Redesigning a Helical Minibinder for an Oxidoreductase

The target was an NAD(P)H-dependent oxidoreductase from Nocardioides, possibly a single domain of the enzyme. The site was a surface formed by helices, a strand and neighboring loops, where exposed backbone lay among hydrophobic and charged side chains.

Target sequence: MKIAVIVGSTRPQRRGSGVGAWIMTQAQEHPGAEFTLLEVADFDLTATYEQRTDKSYEEPTTQRWSDVVDAFDGYVFVTPEYNHGLPAPFKNAVDLLYAEWSGKAVALVGYGTLGAARSVEQWRGVVANLGLVGVGQAVHLQTAEDFDGDELRPPARRVDDTASVLRQLLALTAKLRS

Starting binder, 77 residues: GDERARRVREARREFRIALYAYENSLEWIDELDDDDDDDDDRRRRRRRSRRADERILRLYARLLRRAWRRYRRALRS

The two are predicted to dock like this:
């Protein structure tokens, strides 16, 4: 079973890569699944929407993104909160695809002052509409509680929360695959 | 013919996924209703979490109804 940890931030001085790397370390406790870290910034995506339902795109960057995303059975979305909402580059990456998402599981990991609480809530509607099945519990990494400066230093309860979310994601992914 | 059969299969698949998502969200909300009222912080957190879950539950219910209508329409075509 293959899980993609997708980091949606593209800001130059970003915590998202660190959160993604941390999720990858937590994933080592779940040997029944293969986790892969993906950064949206690495795909050079355009905003040219083709409205395809057959996973066949004329834009080469979209086709490469489709081929990568479609290969996974489930996802972890690692998301900041920009201006009280979900980040535009991540939303664009998700909106470019359609059939690749349906019938798979997703877990949400937010980070920021309030752990991206409002961004996570917006993502729940987006992923549901695309036919993703969301883990009800989300991880919220808060600046004051989970970071020491720029370094991610979550307390034990956050580690426990993350382990619970990852277990639920894998269980849900397994059910959707059967 | 083949086009009709494909539409039926796709609509059935969409319906199955929507049903699964809805049932999953119901189970999650039921777990939140097991409430311990000894701690005001815990009660306040559960109330906020419950409201957010009820909004997403209503979305899943609407998506399920839409998928059901599409599936029934595909069967009748």

All structures and binding changes described here came from computational prediction, and none was measured.

The binder presented two helices to the target. From the first, I17, Y20, A21 and W28 lay against the target's loops and its helix bearing L172, K175 and L176, while R13 and N24 hydrogen-bonded to its backbone. From the second, I56, L59, Y60 and L63 covered the target helix around R124 and A128. Each trial was built on and compared with the reference, the best design up to that point.

Trial 1 made the substitutions E3A/I17V in the first helix. E3 had no stable contact with the target, and I17 rested against target G103. Predicted binding was essentially unchanged, and the reference was kept. The pose shifted, with V17 meeting both G103 and L176, so a slightly smaller branched side chain appeared to serve equally well.

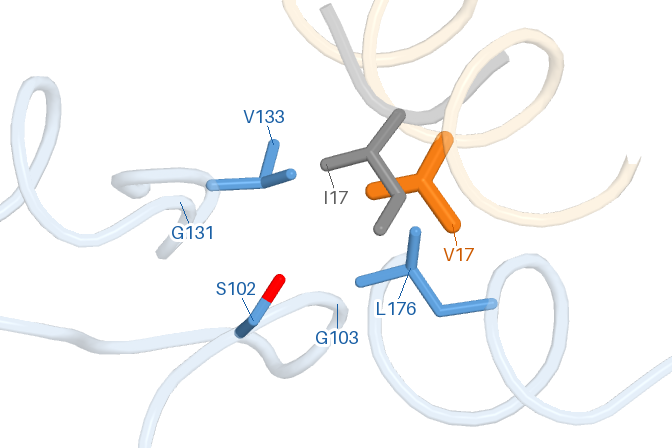
I17V is shown with target S102, G103, G131, V133 and L176, with the old side chain gray, the new one orange and target residues blue. Throughout, dashed lines are the polar contacts of just the one model drawn; the discussion ignores those that don't recur across predictions.

Trial 2 introduced A52V/L63H in the second helix, where A52 grazed target E121 and L63 lay against A128. The pair was expected to enhance affinity and became the reference. V52 made no lasting contact, but H63 hydrogen-bonded to the backbone of target A128 and N129 and touched N129 and G131. Binder Y60 also gained contact with V133 and a hydrogen bond to the L132 backbone, and binder R62 bonded to N129. Histidine can satisfy exposed backbone groups as leucine cannot, a plausible explanation, although the two substitutions were not tested separately.

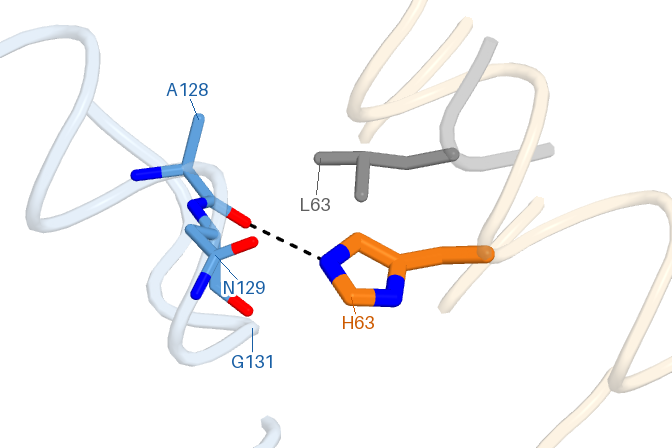
L63H is shown with target A128, N129 and G131.

Trial 3 tested Y60Q. The tyrosine lay against target A128 and V133 and hydrogen-bonded to the backbone of L132 and G134. Predicted binding was weaker. Q60 kept none of these contacts, and binder W28, L59 and R62 also lost interactions. Glutamine can form hydrogen bonds, but it probably lacked the reach and broad, rigid surface that let tyrosine join the target's helix to the following loop.

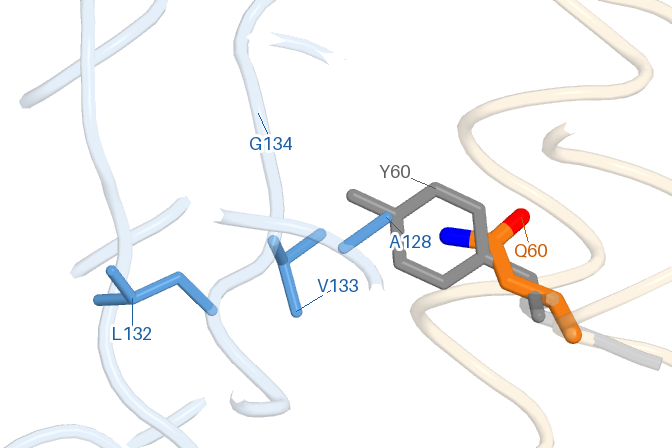
Y60Q is shown with target A128, L132, V133 and G134.

Trial 4 combined R55Y/I56T in the second helix. R55 only brushed target E121, whereas I56 leaned on R124. This change was expected to reduce affinity greatly. Y55 found no steady partner, T56 merely skimmed A128, and binder H63 lost touch with G131. Threonine may have given up the contact with R124 without supplying a replacement, though the tyrosine could have shared the blame.

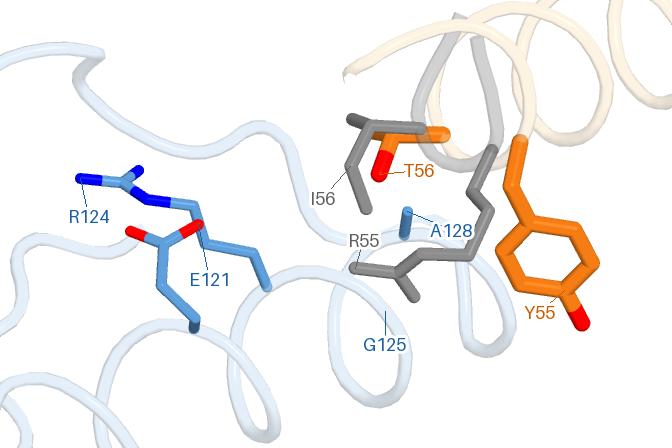
R55Y/I56T is shown with target E121, R124, G125 and A128.

Trial 5 paired Y20I with D40K. Y20 sat against target K175 and L176, and D40, in the second helix, had no regular contact. Predicted binding was stronger, and this variant became the reference. I20 preserved the contacts of the tyrosine, K40 stayed free, and H63 left G131. One turn from position 20, binder R16 gained hydrogen bonds to target S178 and the K175 backbone. The smaller hydrophobic residue may have let the arginine approach, but an effect of the charge reversal at position 40 could not be excluded.

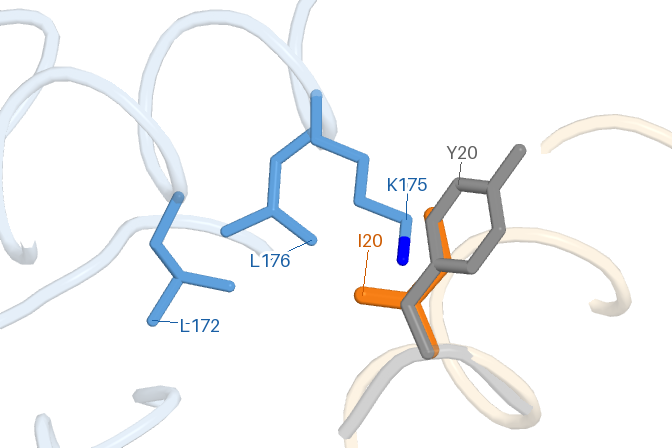
Y20I is shown with target L172, K175 and L176.

Trial 6 made D37P/R43L, changing a residue in the loop between the binder's helices and another in the second helix. Neither had a persistent target contact. Predicted affinity stayed about level, so the reference stood. The pose moved, but neither new residue engaged the target.

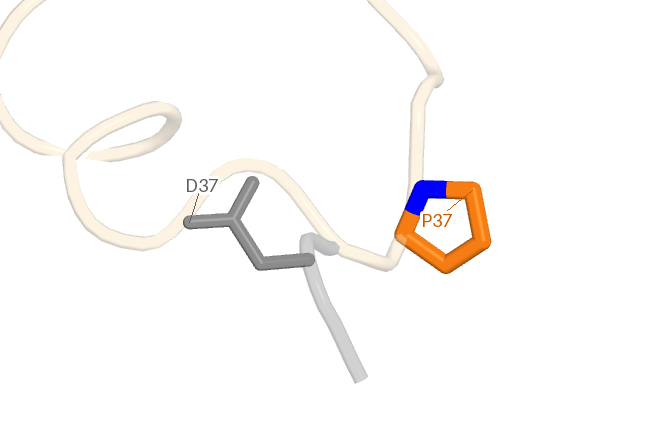
D37P is shown with the old binder laid onto the new pose and no target residue near enough to draw.

In trial 7, R55E reversed the charge of the residue that brushed target E121. No appreciable change in affinity was predicted, and the substitution was not retained. E55 made no stable contact. The arginine evidently contributed little, which pointed to I56T as the likelier problem in trial 4, unless tyrosine itself was disruptive.

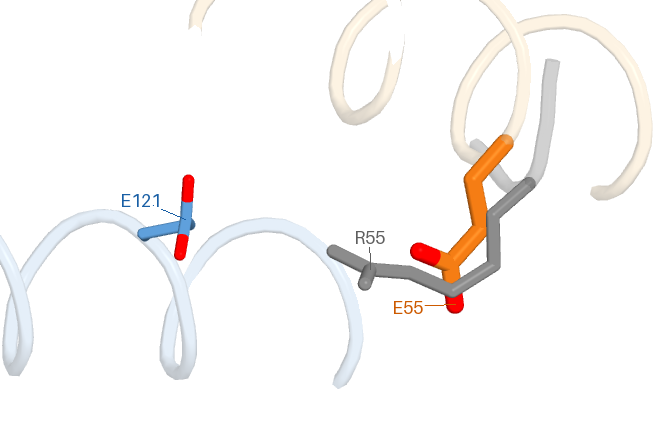
R55E is shown with target E121.

Trial 8 introduced R43I/I56K. R43 had no steady partner, while I56 lay against target R124. Predicted binding was far weaker. The variant could not be placed reliably on the target, so its contacts were unknown. Since position 43 had already accepted leucine, suspicion fell on the lysine, whose positive charge might have been repelled by R124.

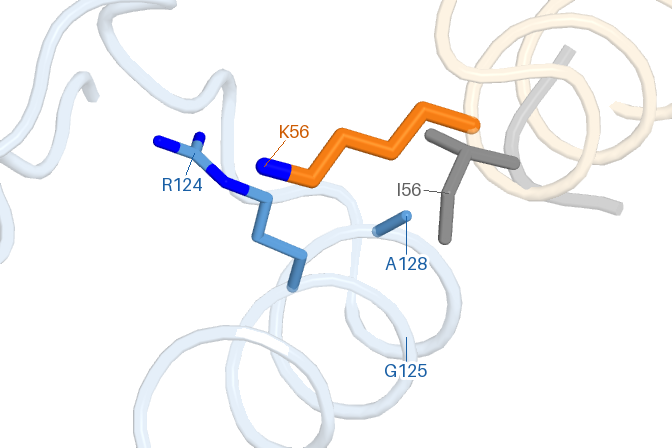
I56K is shown with target R124, G125 and A128, the variant laid onto the earlier design's pose.

Trial 9 tested A21L/D37M. A21, in the first helix, nestled against target V133, and D37 made no lasting contact. The pair was expected to reduce affinity sharply. No dependable binding arrangement emerged. Alanine often suits places where a helix comes very close to its partner, and leucine may have been too large for this one.

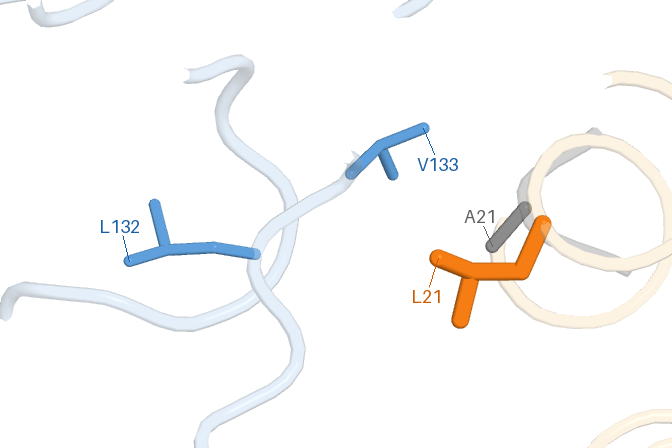
A21L is shown with target L132 and V133.

Trial 10 changed the same unengaged loop residue alone, with D37E. Predicted binding was much as before, and the reference remained. Despite a shift in pose, E37 did not engage the target, adding to the evidence that this position was tolerant.

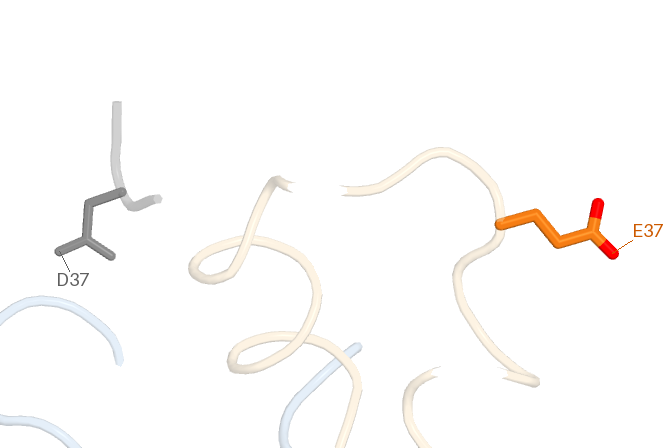
D37E is shown with the old binder laid onto the new pose and no target residue within drawing range.

Trial 11 made A21L/D35R, again replacing the alanine beside target V133, this time along with a different noncontacting loop residue. Predicted binding was much weaker. Once more the position of the binder was uncertain. A21L was never tested alone, but two large losses with different partners suggested crowding against V133.

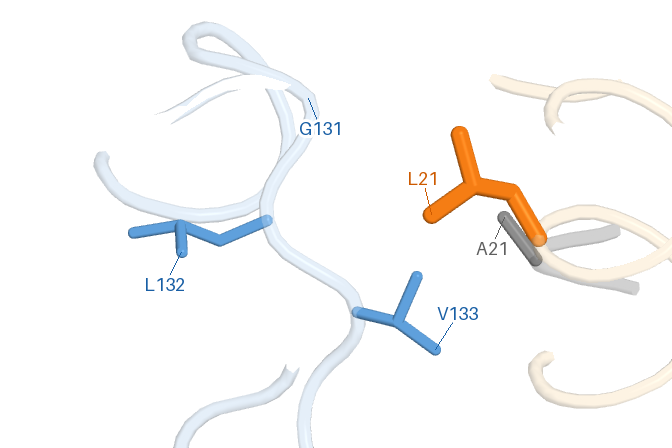
A21L is shown with target G131, L132 and V133.

Trial 12 examined R16S. The arginine hydrogen-bonded to the backbone of target K175 and to both the backbone and side chain of S178. The substitution was expected to reduce affinity. S16 had no stable contact, and the pose shifted. Binder I56 gained contact with A128 and Y60 with L132, without making up the loss. Serine was probably too short to reach the end of the target chain.

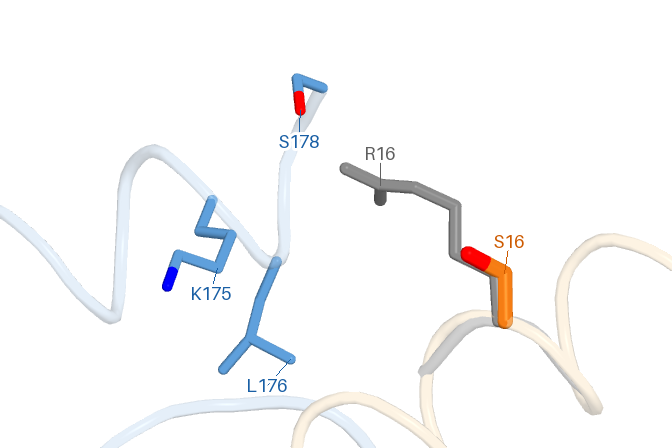
R16S is shown with target K175, L176 and S178.

Trial 13 combined E31P, at the end of the first helix, with D36E in the loop. Neither original residue touched the target consistently. Predicted affinity hardly moved, and the pair was set aside. P31 met target Q137 while E36 stayed free, so an added contact did not necessarily bring an advantage.

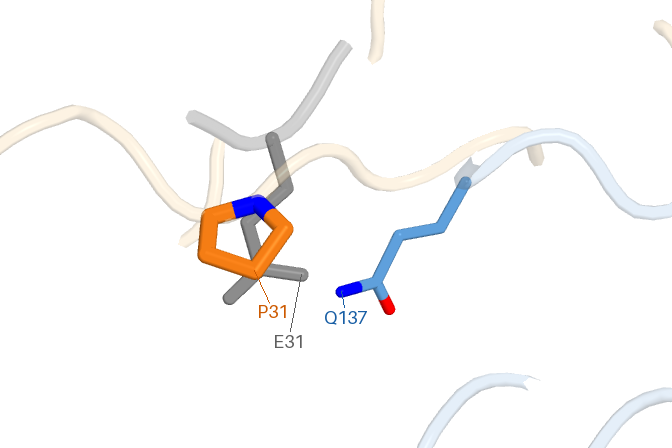
E31P is shown with target Q137, the old binder laid onto the new pose.

Trial 14 applied D35P to a loop residue without a regular partner. Predicted binding was similar, leaving the reference in place. P35 also made no steady contact. Tolerance of proline here was consistent with A21L having caused the loss in trial 11.

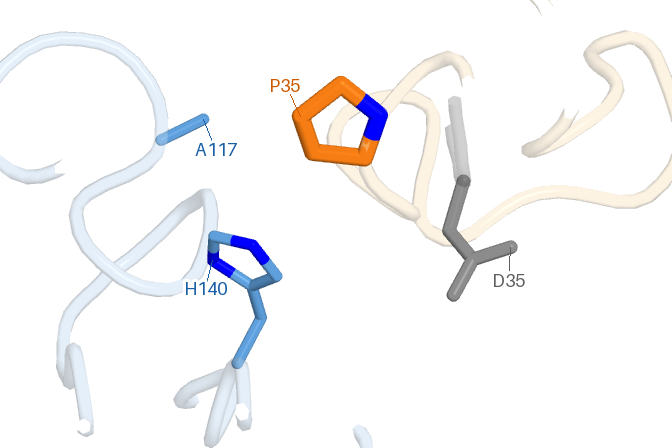
D35P is shown with target A117 and H140, the old binder laid onto the new pose.

Trial 15 made the conservative substitutions R43K/I56L, at one position with no stable contact and one resting on target R124. Predicted binding was weaker. The pose shifted, but L56 still met R124 and K43 remained unengaged. The contacts did not explain the loss, although leucine's different branching may have fitted less well.

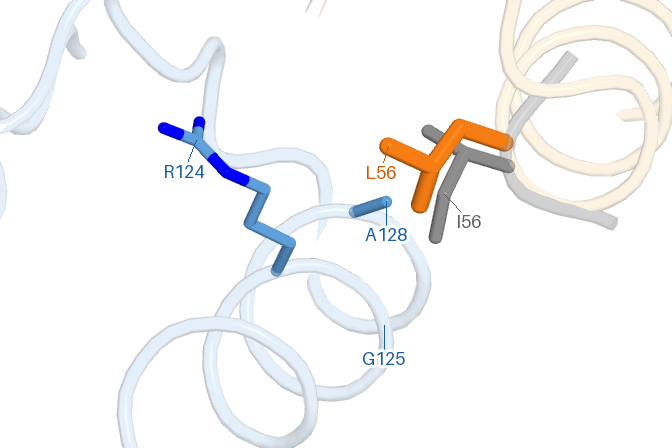
I56L is shown with target R124, G125 and A128.

Trial 16 tested I56N alone, again replacing the isoleucine against target R124. It was expected to enhance affinity and became the reference. N56 hydrogen-bonded to the R124 backbone and touched A128. In the shifted pose, binder W28 reached Q137 and R45 reached H140. There were apparent costs too: binder D41 approached the like-charged E145, Y60 lost its bond to G134, and H63 lost its bonds to the A128 and N129 backbone. The compact amide probably offered a well-placed hydrogen bond that threonine, lysine and leucine could not match.

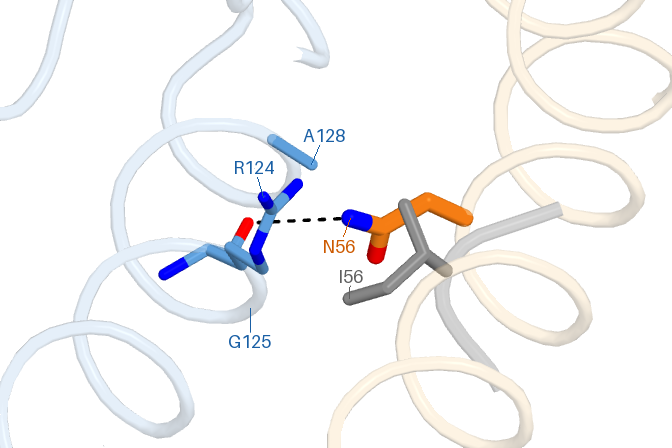
I56N is shown with target R124, G125 and A128.

The best design overall carried Y20I/D40K/A52V/I56N/L63H. Its predicted binding was far stronger than that of the starting binder, and its interface was modelled with confidence.

Final binder: GDERARRVREARREFRIALIAYENSLEWIDELDDDDDDDKDRRRRRRRSRRVDERNLRLYARHLRRAWRRYRRALRS

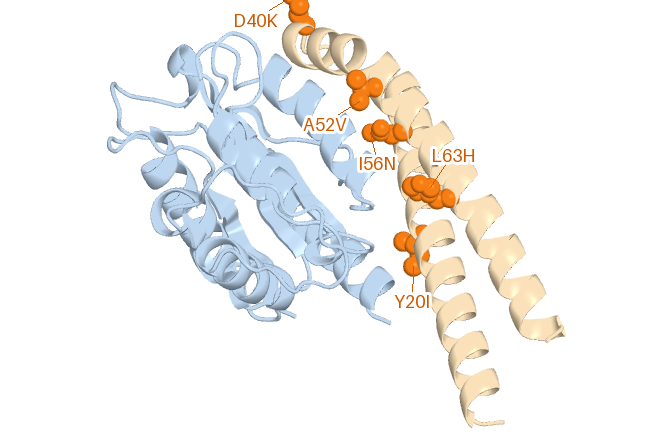
The final complex is shown with the target pale blue, the binder pale orange and the side chains that differ from the start as orange spheres.

For this target, the predictions favored a close fit combined with hydrogen bonds to exposed backbone. On the binder's first helix, this meant a long hydrogen-bond donor at 16 to reach target K175 and S178, branched hydrophobic residues at 17 and 20 beside L176, and a small residue at 21 against V133. On the second, it meant asparagine at 56 for the R124 backbone and tyrosine at 60 for A128 and the L132 backbone. Histidine at 63 arrived in a favorable pair, but its hydrogen bonds did not persist. Binder N24, W28 and L59, and a salt bridge from D53 to target R124, supported the final interface but were never varied.

The predictions argued against shortening R16 or replacing Y60 with glutamine and, from paired substitutions, against bulk at 21 and threonine, lysine or leucine at 56. The loop residues at 35 to 37 and the arginines at 43 and 55 appeared to tolerate change, but showed no sign of improving predicted affinity.